# Side-chain swaps in a minibinder against a Hymenobacter rhodanese-like protein

The starting design was a 93-residue minibinder that laid two helices against a rhodanese-like protein from Hymenobacter. All structures and binding outcomes described here were computed, with no affinity measurements behind them.

Target sequence: MIRFLLAGAFLLTAEAASAQATNVVREVKADLPAKNTALFTNTGAITPPAVPVAPVAEVKKTLAQPNTVLLDVRTPEEYAAGHLPGAQNLNFRASDVAQQLQRLDPKQTYVVYCASGNRSSKTAVLMQEKGFQQVVNAGAYEDLKKQDVKK

Starting binder sequence: SLMYIYDFYSKQLNNIQSKLDRLISAHEQGADKKEAKEATKFLKELLELYKKEIKKAYKDEDDDKLKRQLKELLKRVKRIKKEIEELLEEIAK

Predicted structure:
Amino acid sequence: MIRFLLAGAFLLTAEAASAQATNVVREVKADLPAKNTALFTNTGAITPPAVPVAPVAEVKKTLAQPNTVLLDVRTPEEYAAGHLPGAQNLNFRASDVAQQLQRLDPKQTYVVYCASGNRSSKTAVLMQEKGFQQVVNAGAYEDLKKQDVKK
Amino acid sequence: SLMYIYDFYSKQLNNIQSKLDRLISAHEQGADKKEAKEATKFLKELLELYKKEIKKAYKDEDDDKLKRQLKELLKRVKRIKKEIEELLEEIAK
């Protein structure tokens, strides 16, 4: 009688533990991004935060408002070679970029551009983290130049 | 600073490591081998996606501090990948 009880309890405990362990595996799998497919195409979670490039019409409308600043976040060499009329240069690659951003008035509106839109996206994220109220990523210099964007 | 980029990827690798640790423990406790293998393979695929994105970020990055941090994350990816392969081998036994 005692051997039957011990053998029965051992088998039931092993099956319960195996079922619990399998449930953990199923929970882990269900919590993976794109949980229904091997394709991870819709997981927005695989890239860091970014500020998308605004349409040129929105950029122009924003720049027409008072208290708006056009920022060229390219290098001084790029800026000197040609920049949008009325743009100020704030070098994103400068070692003191954080200090330069701290000198800006966070209540003004900023329209930020660079060569390709990547530096201006990163700048816009940093400015938003520092409490800037409105920051627009205007994207690439050459696209804005073709559209006659200026301040 | 660019810490938000490092923090993002570091958090994702921490999440992968946590899931891997749970799969290792579940396998040791007798989880269904077919389901454990499938979940582990999905985790490997996710790690490879982050590896690709971190490599791209490293290649395109000019900031010396962030480049060093991204290289550290790629070393973490390599260690996690080795643990995943070891678990897949254990499951196959």

Binder R22, L23 and A26 lay along the target helix spanning A21 to V28. Binder Y4, I5, F8 and Y9 covered the target's I46–P49 loop, while binder E61 and D62 formed salt bridges with target K122 and R93, respectively.

## Round 1: K19Q + L23D + Q29R

These swaps produced a large predicted loss, and the starting sequence remained the working design. Binder K19 had paired with target D31, and binder L23 had rested on target V25 and V28. The variant could not be placed reliably, perhaps because it removed a salt bridge and brought a carboxylate to a hydrophobic surface.

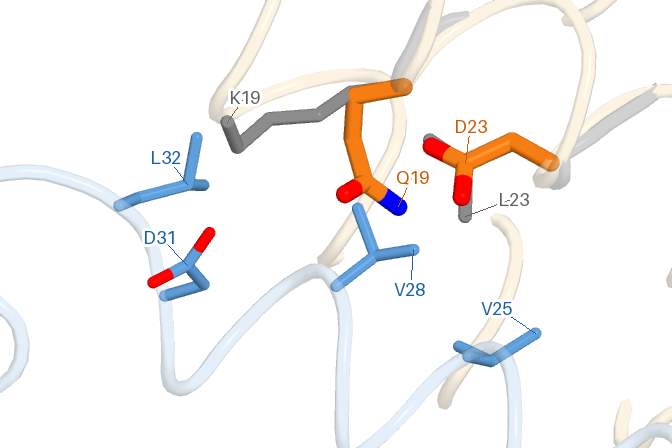
K19Q and L23D overlaid on the earlier pose near target V25, V28, D31 and L32, with old side chains gray, new ones orange and target residues blue. In every panel, a dashed line is a polar contact in that particular model; only those that persist from model to model count as bonds in the text.

## Round 2: Q12R + L49K + E53S

A predicted gain carried all three swaps into the working design. Binder R12 hydrogen-bonded to the backbone of target A45, a residue the glutamine had only grazed. Binder position 49 moved from target F40 to I46, and binder S53 exchanged the glutamate's contact with target T47 for packing on I46 and a hydrogen bond to its backbone. Satisfying the loop's backbone groups may have helped.

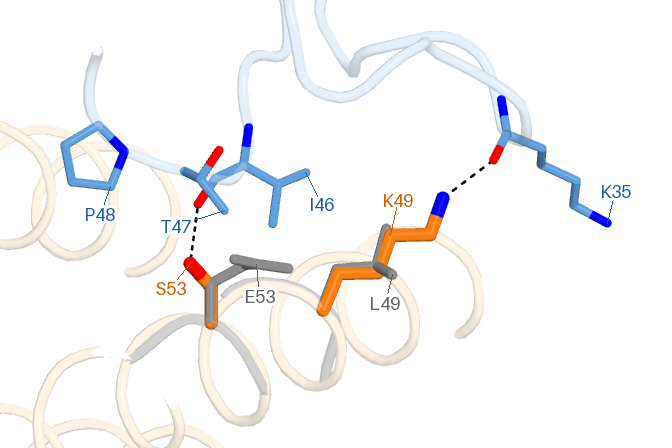
E53S and L49K near target I46, T47 and P48, with the old binder overlaid on the new pose.

## Round 3: L2G + Y4L + F8M

The predicted loss was large, and the swaps were dropped. Binder L2 had touched target F92 and L126, while the binder's two aromatic rings had covered target A45–P49 and V125. No dependable pose emerged. Rings pack well against prolines, so removing them plausibly contributed.

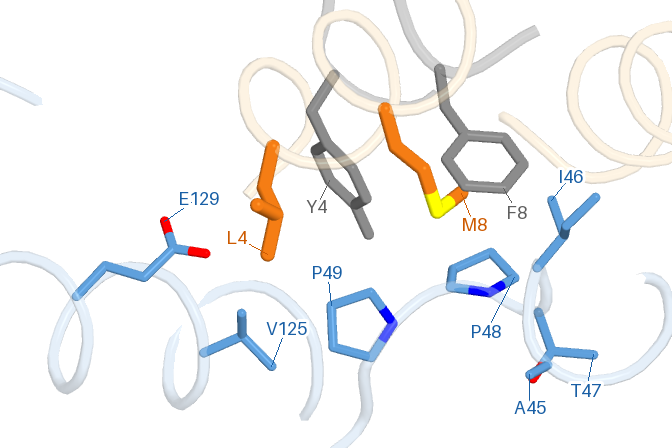
F8M and Y4L beside target A45–P49 and V125.

## Round 4: L2M + E35I + F42L

This set gave a predicted gain and became the working design. The pose shifted, and binder I35 packed against target A21 and T22, replacing the glutamate's salt bridge to target R26. Binder L42 met target V25, V28 and K29, whereas phenylalanine had met K29 and K35. Binder M2 retained target L126 but left F92. A closer hydrophobic fit along the target helix may explain the result, although no swap was isolated.

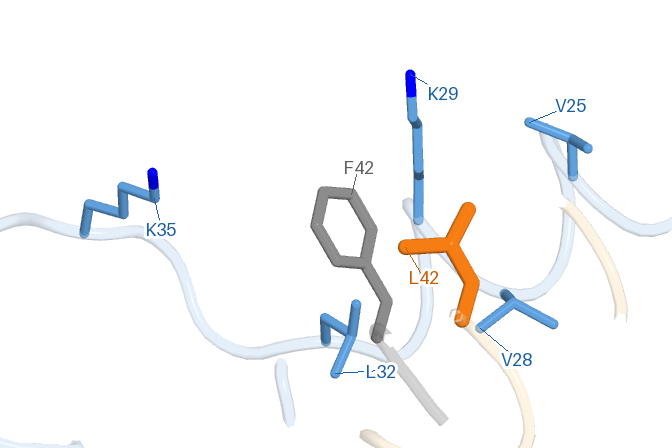
F42L among target V25, V28, K29, L32 and K35.

## Round 5: I5T + E38R + D62E

A large predicted loss ruled this set out. Binder T5 only brushed target P48 and K122, against which isoleucine had packed, and binder R38 placed a positive charge near target K29. Binder E62 preserved the salt bridge to target R93, leaving poorer packing and repulsion as the likelier causes.

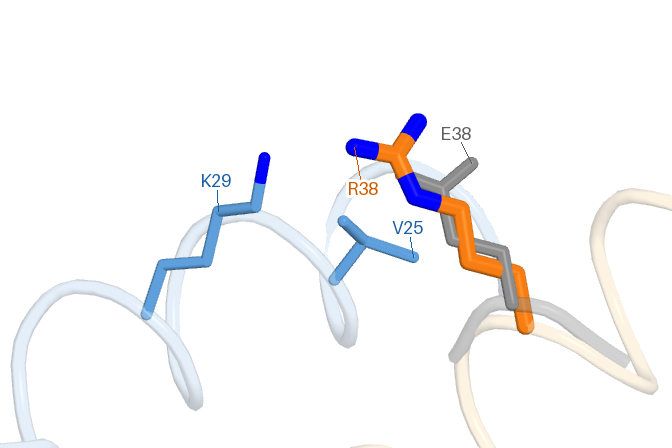
E38R beside target V25 and K29.

## Round 6: Y4E + Q29N + S53L

The variant showed a predicted loss and was set aside. Binder E4 lost the tyrosine's contacts with target P49, K122 and V125, while binder N29 reached target L12. Binder L53 packed against target I46 and T47 but lacked serine's hydrogen bond. Binder positions 4 and 12 also lost their bonds to that loop's backbone, which probably added to the cost.

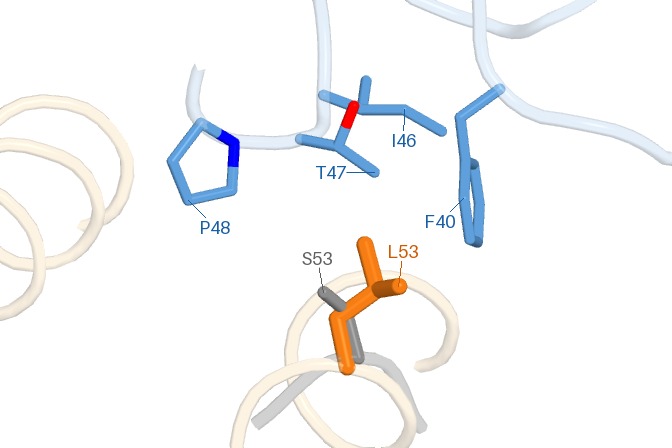
S53L near target F40, I46, T47 and P48.

## Round 7: L23F + A39I + D63P

These swaps were discarded after a large predicted loss. Binder L23 and A39 had both touched target V24, whereas binder D63 had no stable partner. Larger side chains may have crowded the target helix, or proline may have distorted the binder loop, but the pose was too uncertain to tell.

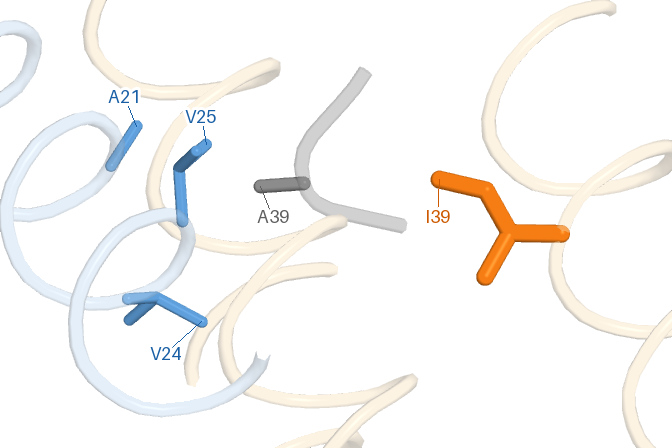
A39I overlaid on the earlier pose near target A21, V24 and V25.

## Round 8: Y4I + F8T + R22E

The outcome was a large predicted loss, leaving the working design unchanged. No reliable placement was found. Binder Y4 and F8 had covered the target's proline pair, and binder R22 had paired with target E27. Removing the rings and setting one acid against another could both have hurt.

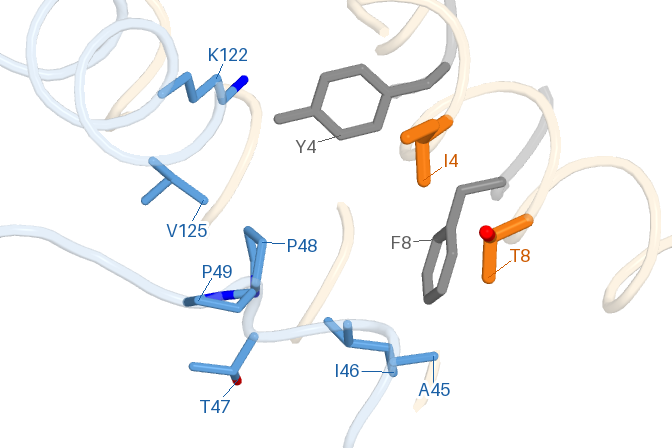
Y4I and F8T with target A45–P49, K122 and V125.

## Round 9: K49I + S53L

This pair incurred a large predicted loss and was not kept. Binder K49 had spanned target L32, P33 and I46, and binder S53 had bonded to the target I46 backbone. The new pose was unresolved, but isoleucine has less reach than lysine, and leucine's side chain cannot form hydrogen bonds.

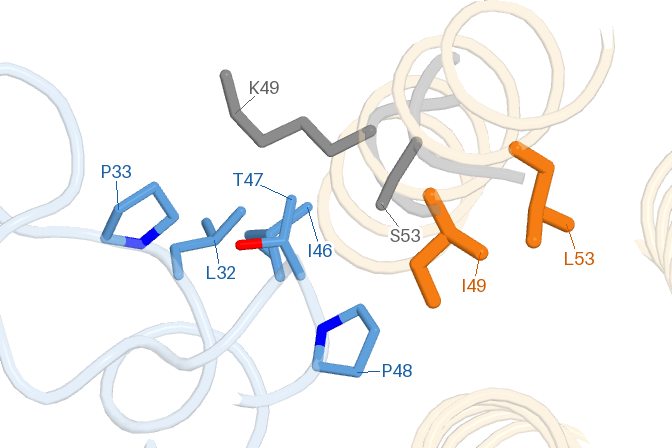
K49I and S53L overlaid on the earlier pose near target L32, P33 and I46–P48.

## Round 10: M2L + D21S + S53N

A predicted loss followed, so none was retained. Binder position 2 moved from target L126 to F92, and binder position 21 made no lasting contact in either form. Binder N53 kept the hydrogen bond to target I46 but packed against T47 instead. Altered packing at binder position 2 or 53 may therefore have been responsible.

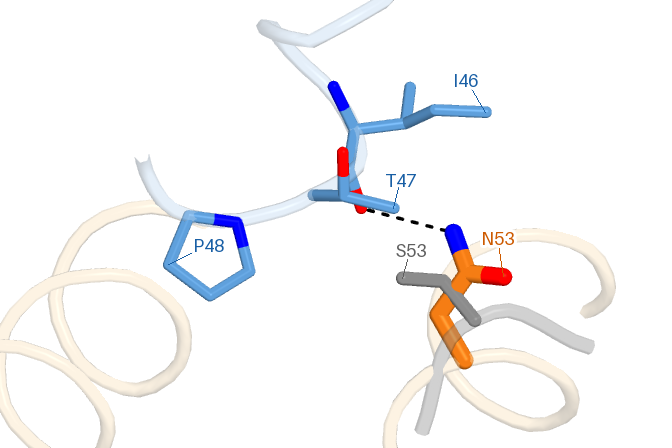
S53N beside target I46, T47 and P48.

## Round 11: M3D + Q29N

Together these swaps delivered a large predicted gain and entered the working design. Where methionine had lacked a steady partner, binder D3 formed salt bridges with target R93 and K122 and touched F92. Binder N29 packed against target L12, whereas glutamine had skimmed T13, A14 and A17. Binder E61 also picked up target R93 and N118, as binder D62 released R93. Charge complementarity seemed the likeliest explanation, though neither swap was tested alone.

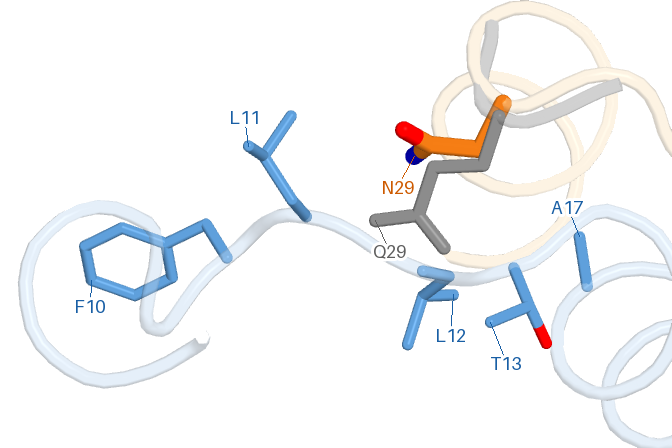
Q29N near target F10–T13 and A17.

## Round 12: R12I + S53K + E61S

The set was rejected with a large predicted loss. Binder R12 and S53 had bonded to the target loop's backbone, and binder E61 had engaged target R93, N118 and K122. None of the replacements held a steady contact, and the pose shifted, suggesting that these polar links had helped position the binder.

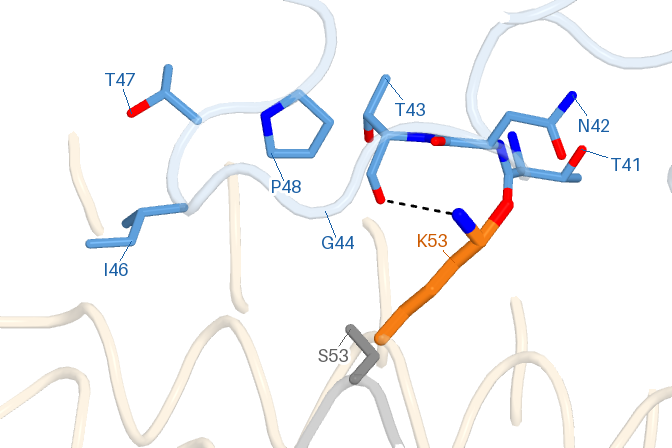
S53K near target T41–G44 and I46–P48.

## Round 13: D3H + R12Y + L42F

Here too the predicted loss was large, and the working design stood. Binder H3 lacked the salt bridges to target R93 and K122, and binder Y12 traded the hydrogen bond to target A45 for packing on I46. Binder F42 touched the same residues as leucine, which pointed toward the missing polar interactions as the cause.

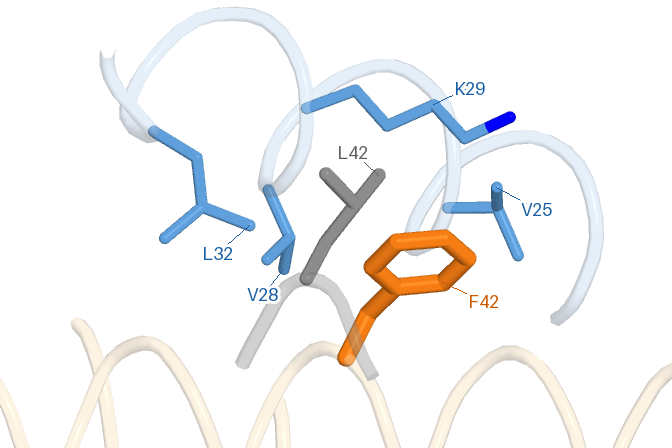
L42F among target V25, V28, K29 and L32.

## Round 14: D3S + Y9F

A large predicted loss kept this pair out. Binder F9 rested on target P48 as tyrosine had, but binder S3 held none of the aspartate's contacts. Binder M2 also lost target V97, A98 and L126. The acid at binder position 3 may thus have steadied its neighbor as well.

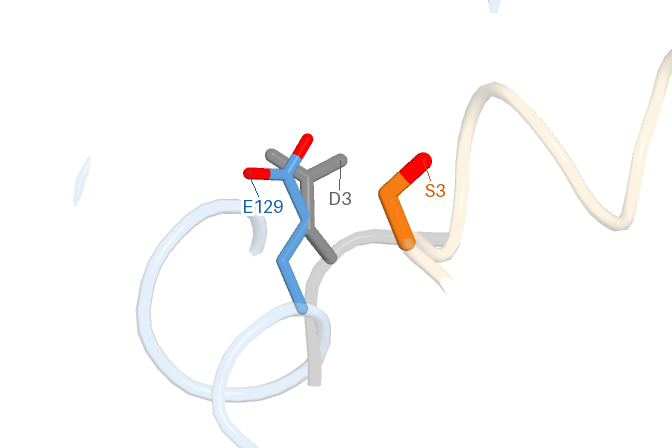
D3S with target E129, the old binder overlaid on the new pose.

## Round 15: I5Q + R12L

Both swaps were dropped following a large predicted loss. Binder Q5 scarcely reached target P48 and K122, echoing the earlier threonine. Binder L12 could not replace arginine's hydrogen bond to target A45. Each position apparently received the opposite polarity to the one it favored.

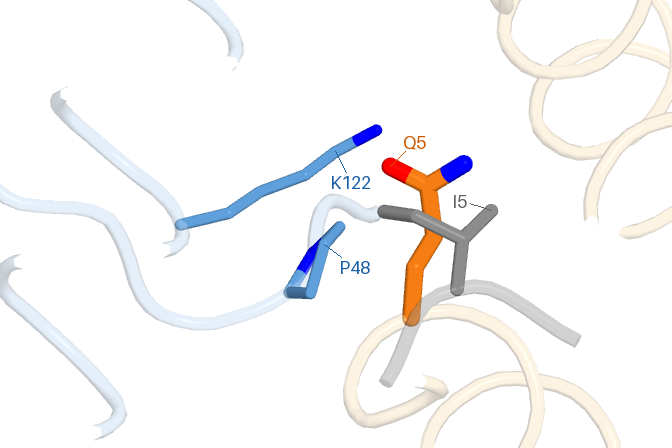
I5Q beside target P48 and K122.

## Round 16: I35L + E38L

Predicted binding was essentially unchanged, and the pair was not adopted. Binder L35 kept target A21 and T22 and added S18, while binder L38 touched target V25 as glutamate had. A negative charge at binder position 38 therefore appeared dispensable.

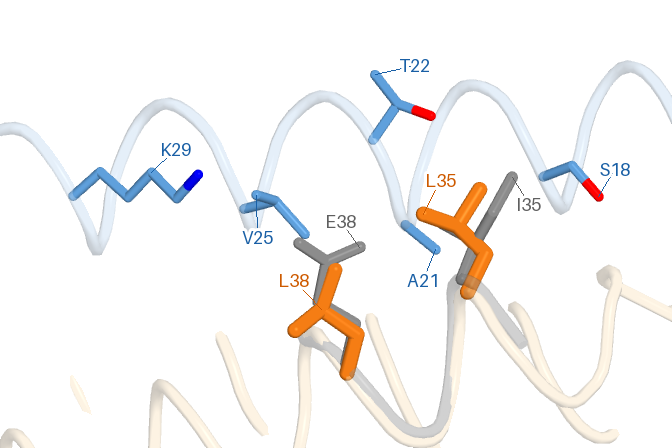
I35L and E38L along target S18, A21, T22, V25 and K29.

## Round 17: E38K + K49I

This pair brought a large predicted loss and was discarded. Binder K38 still touched target V25 but sat near the like charge of target K29, as arginine had. Binder I49 kept target P33 and I46 but lost L32, and binder D3 lost its salt bridge to target R93. Repulsion and reduced reach may both have contributed.

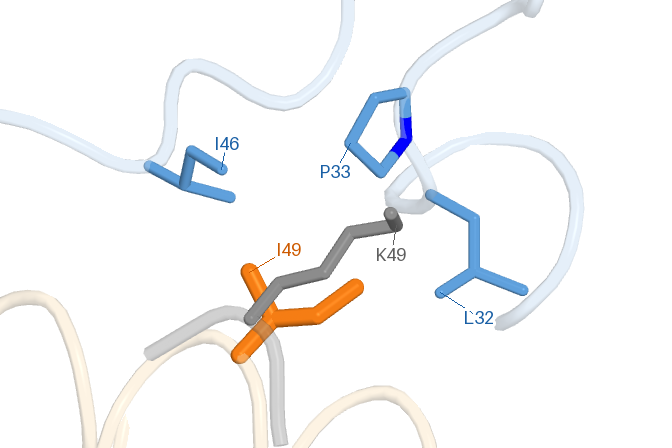
K49I beside target L32, P33 and I46.

## Final design: L2M + M3D + Q12R + Q29N + E35I + F42L + L49K + E53S

The best design overall came from round 11 and included the swaps of rounds 2 and 4. It showed a large predicted gain over the start, with a confidently modelled interface.

Final binder sequence: SMDYIYDFYSKRLNNIQSKLDRLISAHENGADKKIAKEATKLLKELLEKYKKSIKKAYKDEDDDKLKRQLKELLKRVKRIKKEIEELLEEIAK

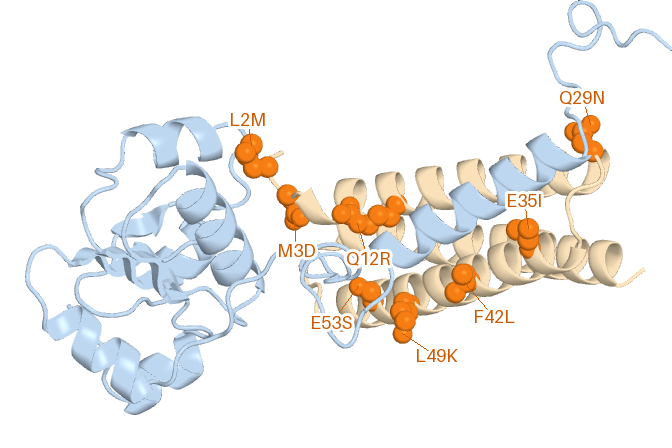
The final complex, with the target pale blue, the binder pale orange and side chains that differ from the start as orange spheres.

## What the predictions favored

At the target's A45–P49 loop, the predictions favored aromatic binder residues at 4 and 8, isoleucine at 5, and side chains that hydrogen-bond to the target backbone, namely arginine at 12 and serine at 53. Facing target R93 and K122, they favored acids at binder positions 3 and 61, with binder M2 against nearby target V97, A98 and L126. Along the target helix, they favored aliphatic binder residues at 23, 35 and 42, small A39, and R22 opposite target E27. The long binder K49 linked target L32 and P33 to I46.

Because swaps always came in groups, these single-position preferences are inferences. The predictions argued against removing the binder's rings at 4 and 8, making 5 or 23 polar, or enlarging 23 and 39. They also disfavored hydrophobic residues at binder positions 12 and 53, loss of the acids at 3 and 61, and a positive charge at 38 beside target K29.